A nanobody against a Sphingomonas toxin, change by change

The target was a toxin from Sphingomonas, with this sequence: MRQLTILPDARDDLRAIEHYSIQEFGVAVADEYMNRIERALDRLLDYPESGPLYPGIRPPVRYLSVGSHHLFYDFDGQRITVARILHQATVPDDWL

The starting nanobody, numbered sequentially along its chain, was: EVQLVESGGGLVQAGGSLRLSCVASGITRSLVIAAWYRQPPGNERDWVATILGARISYADSVKGRFTVSRDNAKNTLYLQMNSLEPEDTATYYCWDFSRNIWGQGTLVTVSS

Here is the predicted structure of the unmutated complex.
Amino acid sequence: MRQLTILPDARDDLRAIEHYSIQEFGVAVADEYMNRIERALDRLLDYPESGPLYPGIRPPVRYLSVGSHHLFYDFDGQRITVARILHQATVPDDWL
Amino acid sequence: EVQLVESGGGLVQAGGSLRLSCVASGITRSLVIAAWYRQPPGNERDWVATILGARISYADSVKGRFTVSRDNAKNTLYLQMNSLEPEDTATYYCWDFSRNIWGQGTLVTVSS
């Protein structure tokens, strides 16, 4: 059975995304956006290799796009590890 | 503002060892996705090693000689360099992928 781990920095990223979304768009919009992220994480459990490879780091790292964010993760055959959830504007454009 | 400061470079004889440090200053989280690069004099920047969470990857030229580690309490990434060769002479840079920032580098000179 596959396992999903969200590293502490990615958990902090989720909190920051939620706080920003509530502040800018209100609770209803923020809840919907956070549900989109949760559904994307659930899909990784079924399809852990579905994220494309981001070549801007060596070796390339997998990512999944949800809304305006990229979820950077690793998969070792059993465990999915989410390392960061970054706004797409933060990621270097030259490689996407 | 977050800055990366590398330190620990210097002159060392071939076969020797150095430990480089990359300290993230300012209010920052752990260096969870980060890398070491090096630029030999007059040459392009070469990849040395990457840390992504718990996974660490090394360039073939340094495997078995270099080890990356991280101290989250100090926001510090380390590069332990053993069995140094003159070809390891370079300025070593730390890179934080999450913020796309580089340190100013630390010079390592390996004499024969």

All structures and binding outcomes here were computed, and none was measured in an experiment.

The first variant was Arg99Gln, in the nanobody's CDR3, where the arginine lay close to the target's Arg84. The change was predicted to be beneficial, and it became the running best. Gln99 made no lasting contact with the target, but its neighbor Ser98 now packed against the target's Leu86. The gain probably came from removing the repulsion between nearby positive charges, which may have let the loop settle closer.

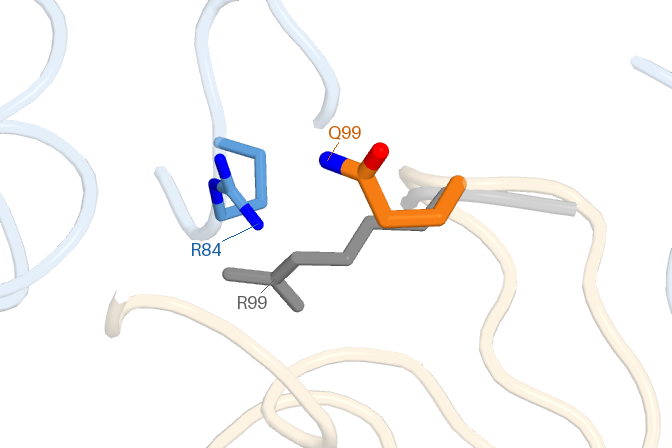
Arg99Gln is shown near Arg84, with the old side chain in gray, the new one in orange and the target's residues in blue. In every panel, a dashed line is a polar contact in that particular model; a bond that most other predictions lack is treated as absent in the text.

Next came Arg55Ala, in CDR2. Arg55 rested against Asp74, on a strand of the target, and formed a salt bridge with it. The modelled interface deteriorated sharply, to the point that the nanobody could not be placed reliably. Alanine has neither the reach nor the charge to engage that carboxylate, which suggested that the pairing helped anchor CDR2.

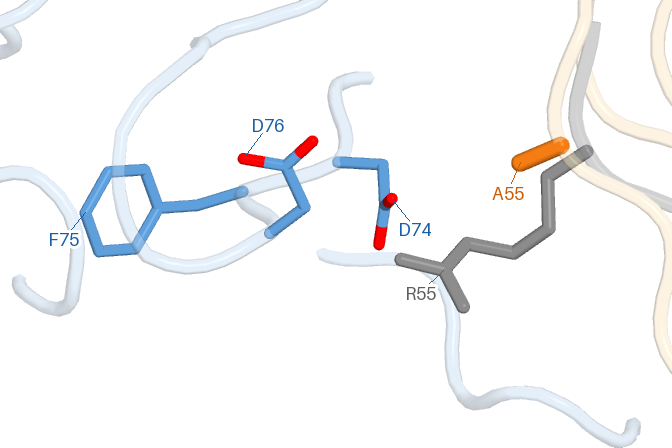
Arg55Ala is shown with the target's Asp74, Phe75 and Asp76.

Arg29Ser shortened a CDR1 side chain that, in the running best, packed on the target's helical Asp12 and lay near the like charge of Arg84, to which its backbone was hydrogen bonded. This change was predicted to be neutral, and arginine was retained. Ser29 kept the backbone hydrogen bond, while elsewhere the nanobody's Phe97 lost contact with the target's Ile57. Relief from repulsion may have offset the lost packing, or the side chain may simply have contributed little.

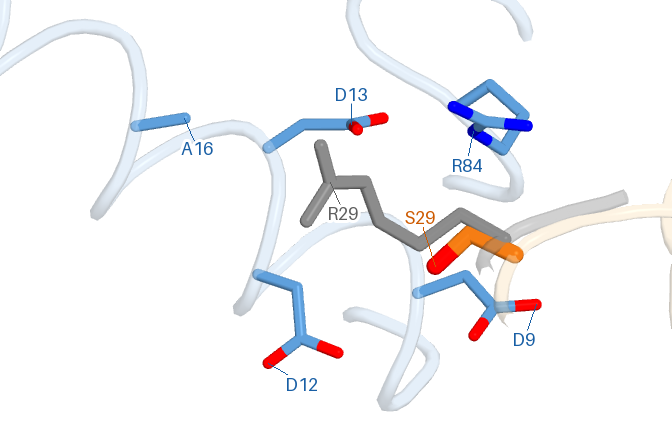
Arg29Ser is shown with the target's Asp9, Asp12, Asp13, Ala16 and Arg84.

Thr50Met altered a CDR2 residue that sat against a target loop, packing on Ile57 and hydrogen bonding to the backbone of Arg58. The calculation strongly disfavored it and gave no dependable binding arrangement. Methionine lacks threonine's hydroxyl and needs more room, so it probably both lost the hydrogen bond and crowded the loop.

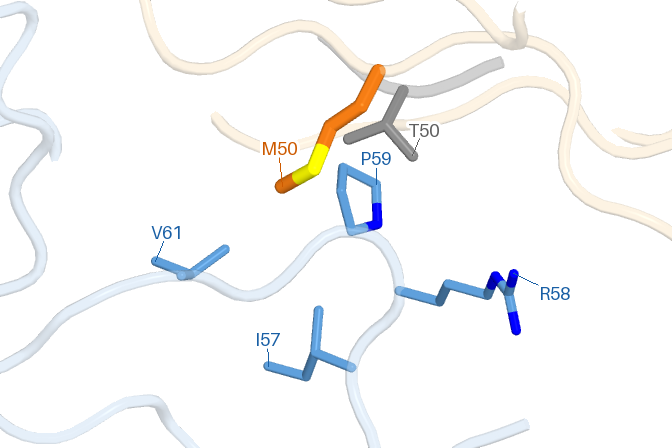
Thr50Met is shown with the target's Ile57, Arg58, Pro59 and Val61.

Further along CDR2, Ser57Gln replaced a serine that packed on the target's Pro59. This variant was expected to be a weaker binder than the running best. Gln57 still lay against Pro59, and the nanobody's Arg55 even gained contact with the target's Asp76, so the contacts did not explain the decline.

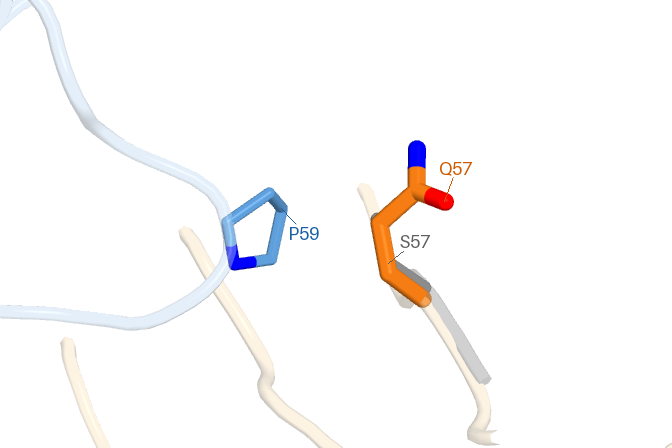
Ser57Gln is shown beside the target's Pro59.

Gly53Arg/Arg55Gly moved an arginine within CDR2. Gly53 only grazed the target's Leu7, whereas Arg55 held the salt bridge to Asp74. Predicted affinity decreased greatly, and the docking became uncertain. Given the alanine result, losing Arg55 could have been enough, and the new arginine evidently did not compensate. Whether Arg53 did harm of its own could not be separated out.

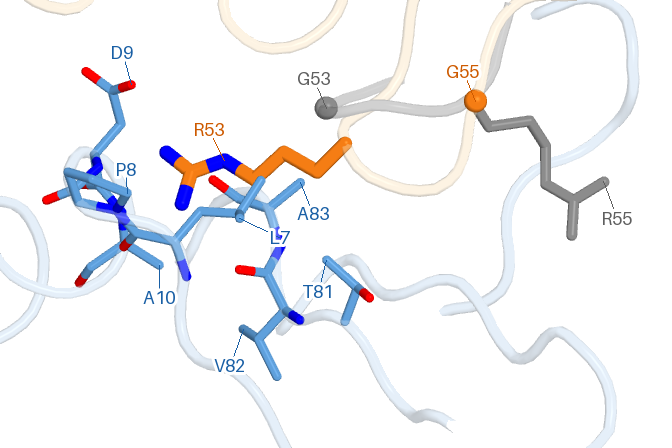
Gly53Arg/Arg55Gly is laid onto the earlier design's pose, with target residues including Leu7, Asp9, Thr81 and Ala83.

Thr50Trp put an indole ring in place of the threonine that touched the target's Ile57 and bonded to the Arg58 backbone. It was predicted to be strongly deleterious, with no credible complex emerging. Tryptophan can donate a hydrogen bond, but from a very different position, and its bulk was probably too much for a site so close to the target's main chain.

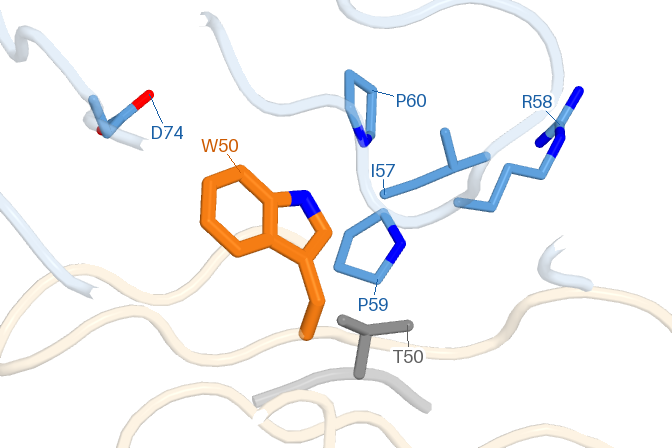
Thr50Trp is shown with the target's loop from Ile57 to Pro60 and with Asp74.

Thr50Glu introduced a negative charge at the same spot beside the target's Ile57 and Arg58. The modelled interface again deteriorated severely and had no well-defined geometry. An acid near an arginine can look attractive, but the threonine's partner was the backbone of Arg58, not its charged tip. Methionine, tryptophan and glutamate differ widely in chemistry, yet all are longer than threonine and lack its hydroxyl, which pointed to a need for a short hydrogen-bonding side chain.

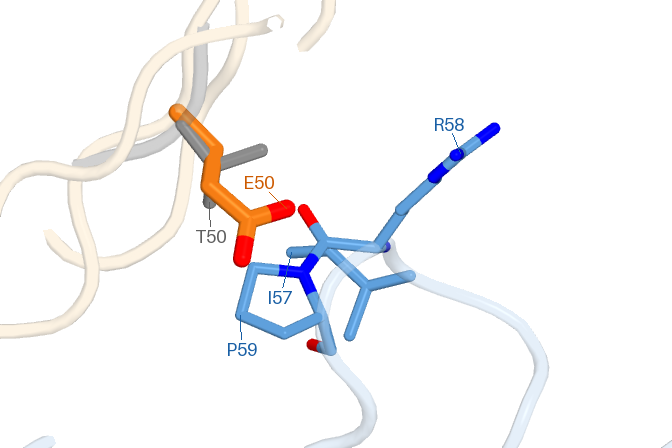
Thr50Glu is laid onto the earlier design's pose, beside the target's Ile57, Arg58 and Pro59.

Val32Thr/Leu52Met changed CDR1 and CDR2 together. Val32 packed on the target's Asp9 and Arg84, and Leu52 on its Val61 and Asp74. The pair was favored by the calculation and joined Gln99 in the new running best. Thr32 kept valine's contacts, added packing on Ala83 and hydrogen bonded to Asp9. Met52 stayed on Val61 and gave up Asp74, reaching Phe72, Tyr73 and Ala83 on the target's strands. Both made chemical sense: threonine offers a hydroxyl to a carboxylate while keeping valine's shape, and flexible methionine can spread over a largely nonpolar surface. Neither was tested alone, so the credit could not be divided.

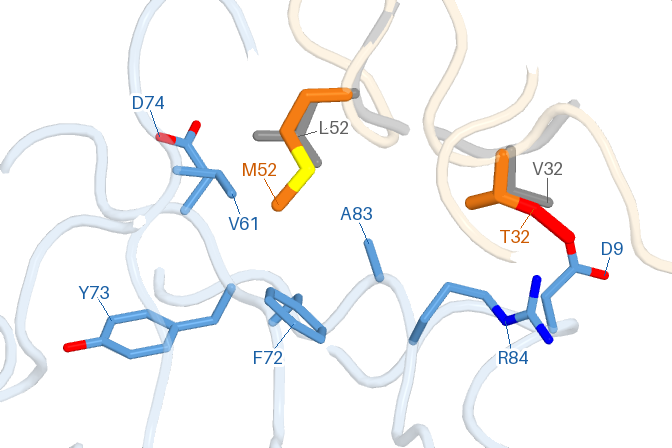
Val32Thr/Leu52Met is shown with the target's Asp9, Val61, Phe72, Tyr73, Asp74, Ala83 and Arg84.

Met52Phe then replaced the methionine lying across the target's Val61, Phe72, Tyr73 and Ala83. Predicted affinity increased, and this became the running best. Phe52 preserved all of that packing and recovered the contact with Asp74. The interface also shifted elsewhere: the nanobody's Ile33 gained contact with the target's Ile57 as Thr50 lost it, and a salt bridge from the nanobody's Arg70 to the target's Asp9 disappeared. A broad, rigid ring probably covered this patch more fully than methionine, with less flexibility to give up on binding.

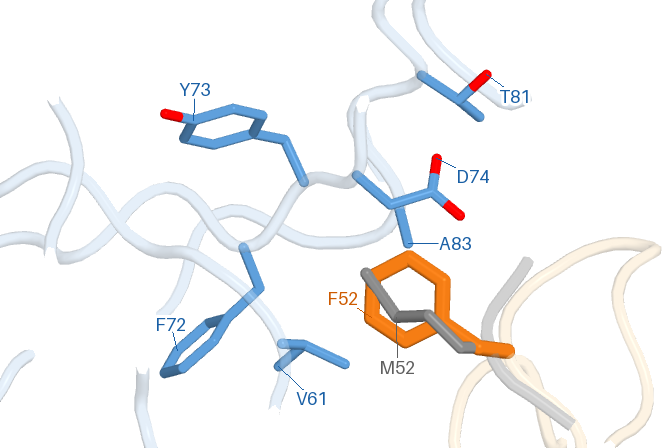
Met52Phe is shown with the target's Val61, Phe72, Tyr73, Asp74, Thr81 and Ala83.

Arg29Leu was made on this new background. Here Arg29 packed on the target's Asp9, Asp12 and Arg84, hydrogen bonded to the Asp12 backbone and formed a salt bridge with Asp13, while still lying near the positive charge of Arg84. The variant was expected to be a much weaker binder, and its position on the target was unresolved. Since serine had been tolerated earlier, the loss of arginine was not an obvious explanation. A branched, nonpolar side chain may have been a poor fit among charged groups that need water or polar partners.

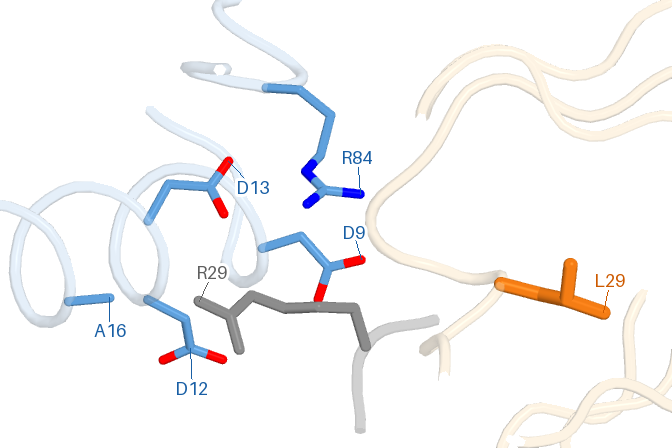
Arg29Leu is laid onto the earlier design's pose, with the target's Asp9, Asp12, Asp13, Ala16 and Arg84.

Arg29Ser was then tried again, this time removing that fuller set of contacts with the target's acidic helix and Arg84. Predicted affinity was essentially unchanged, and the running best kept its arginine. Ser29 had no persistent contact with the target, and the nanobody's Ile33 slipped off the target's Ile57. For all its contacts, Arg29 apparently gave little net benefit. This supported the idea that the trouble with leucine lay in what it introduced.

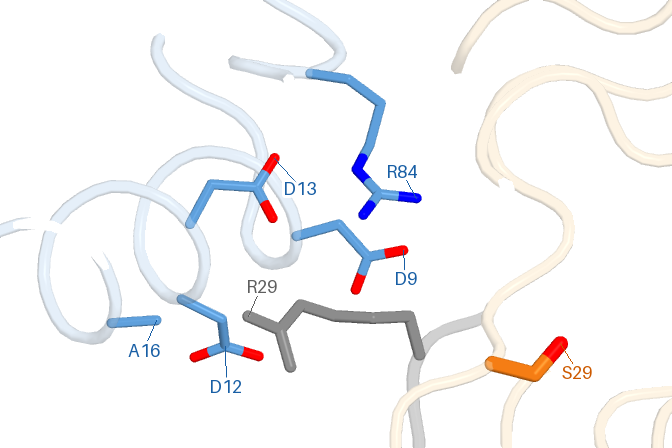
Arg29Ser on the Phe52 background is shown with the target's Asp9, Asp12, Asp13, Ala16 and Arg84.

In CDR3, Asn100Asp swapped an amide for a carboxylate on a residue that packed against the target's Pro92. The change was predicted to be deleterious. Asp100 made only glancing contact with the proline. As the two side chains are nearly the same size, charge was the likely cause: a carboxylate holds its water tightly, and a proline ring offers nothing in exchange.

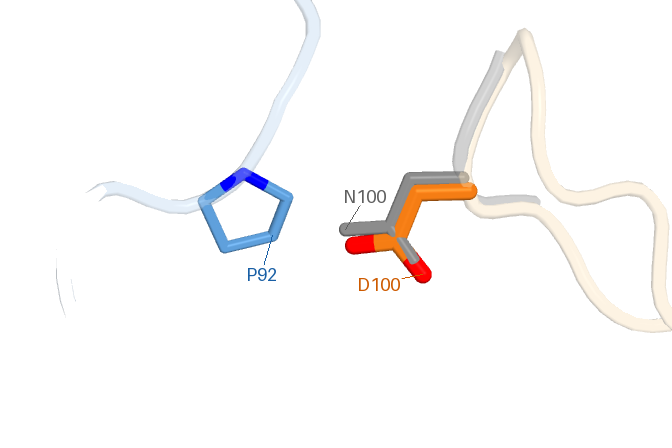
Asn100Asp is shown beside the target's Pro92.

Thr32Arg replaced the CDR1 threonine that hydrogen bonded to the target's Asp9 and nestled against Asp9, Ala83 and Arg84. It was heavily disfavored by the calculation, which found no convincing way to seat the nanobody. Arginine might in principle have paired with Asp9, but this site had accommodated the compact valine and threonine. A long side chain probably did not fit, and it would also have brought a positive charge up to Arg84.

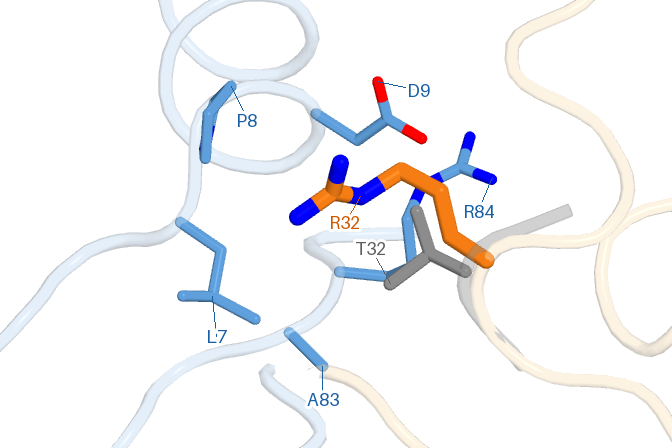
Thr32Arg is laid onto the earlier design's pose, with the target's Leu7, Pro8, Asp9, Ala83 and Arg84.

Arg55Val revisited the arginine that packed and formed a salt bridge with the target's Asp74. The modelled interface deteriorated, though less drastically than it had with alanine on the earlier background. Val55 scarcely reached Asp74. The nanobody's Thr50 regained packing on the target's Ile57, but Ile33 lost it, and Thr32 no longer packed on Asp9. The missing salt bridge was again the likely cost. The milder penalty could have reflected either valine itself or better support from the rest of the interface.

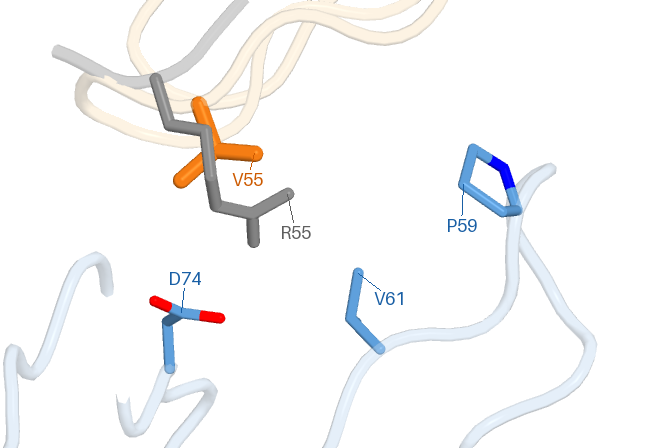
Arg55Val is shown with the target's Pro59, Val61 and Asp74.

Ser98Asp/Asn100Tyr altered two CDR3 residues. Ser98 hydrogen bonded to the target's Arg84 and packed on Leu86, while Asn100 rested on Pro92. Predicted affinity fell steeply, and the pair was not kept. Asp98 did form a salt bridge with Arg84, but lost the Leu86 contact, and Tyr100 still packed on Pro92. Elsewhere, the nanobody's Phe97 came away from Pro92, and its Arg29 stopped packing on Asp9 and Asp12. The new salt bridge seemed to come at the expense of the wider fit, although neither change could be blamed individually.

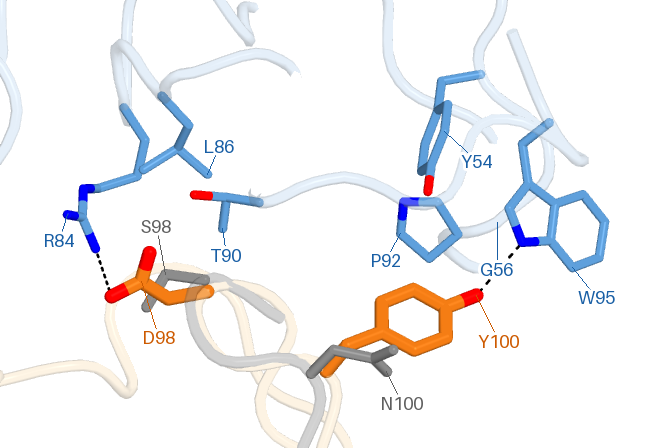
Ser98Asp/Asn100Tyr is shown with target residues including Arg84, Leu86, Thr90 and Pro92.

The best design overall was therefore the one reached with Met52Phe, carrying Val32Thr/Leu52Phe/Arg99Gln relative to the start. It had a confidently modelled interface and was expected to be a much stronger binder than the starting nanobody. Its sequence was: EVQLVESGGGLVQAGGSLRLSCVASGITRSLTIAAWYRQPPGNERDWVATIFGARISYADSVKGRFTVSRDNAKNTLYLQMNSLEPEDTATYYCWDFSQNIWGQGTLVTVSS

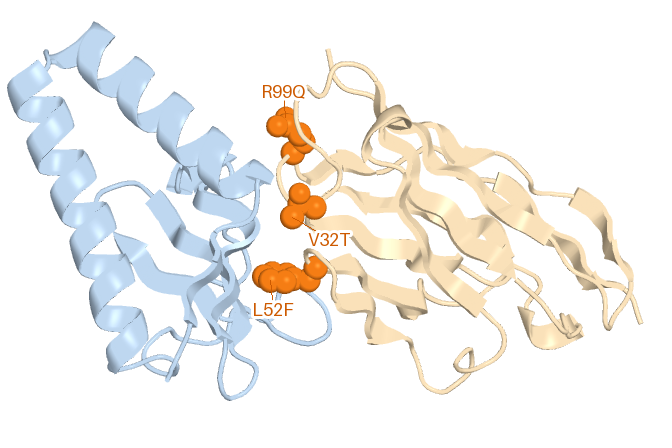
The whole final complex is shown with the target in pale blue, the nanobody in pale orange and the side chains that differ from the start as orange spheres.

Taken together, the predictions favored a binder with an aromatic ring at position 52, covering the target's Val61, Phe72, Tyr73 and Ala83, and an arginine at 55 to pair with Asp74. They favored compact side chains where the fit appeared close: threonine at 50 for the target's Arg58 backbone, serine at 57 beside Pro59, and threonine at 32 for Asp9, though the advantage of that threonine over valine was never isolated. In CDR3 they favored uncharged polar residues, with Ser98 bonding to the target's Arg84, Gln99 replacing a charge near it, and Asn100 against Pro92. The nanobody's Ile33, Trp47, Trp95 and Phe97 supplied nonpolar packing, much of it around the target's Ile57 to Pro59 loop, but were never varied. Position 29 accepted either arginine or serine. The things to avoid, by these predictions, were losing Arg55, putting longer side chains at 32, 50 or 57, placing leucine at 29, adding a negative charge at 100, and leaving a positive charge at 99 beside the target's Arg84.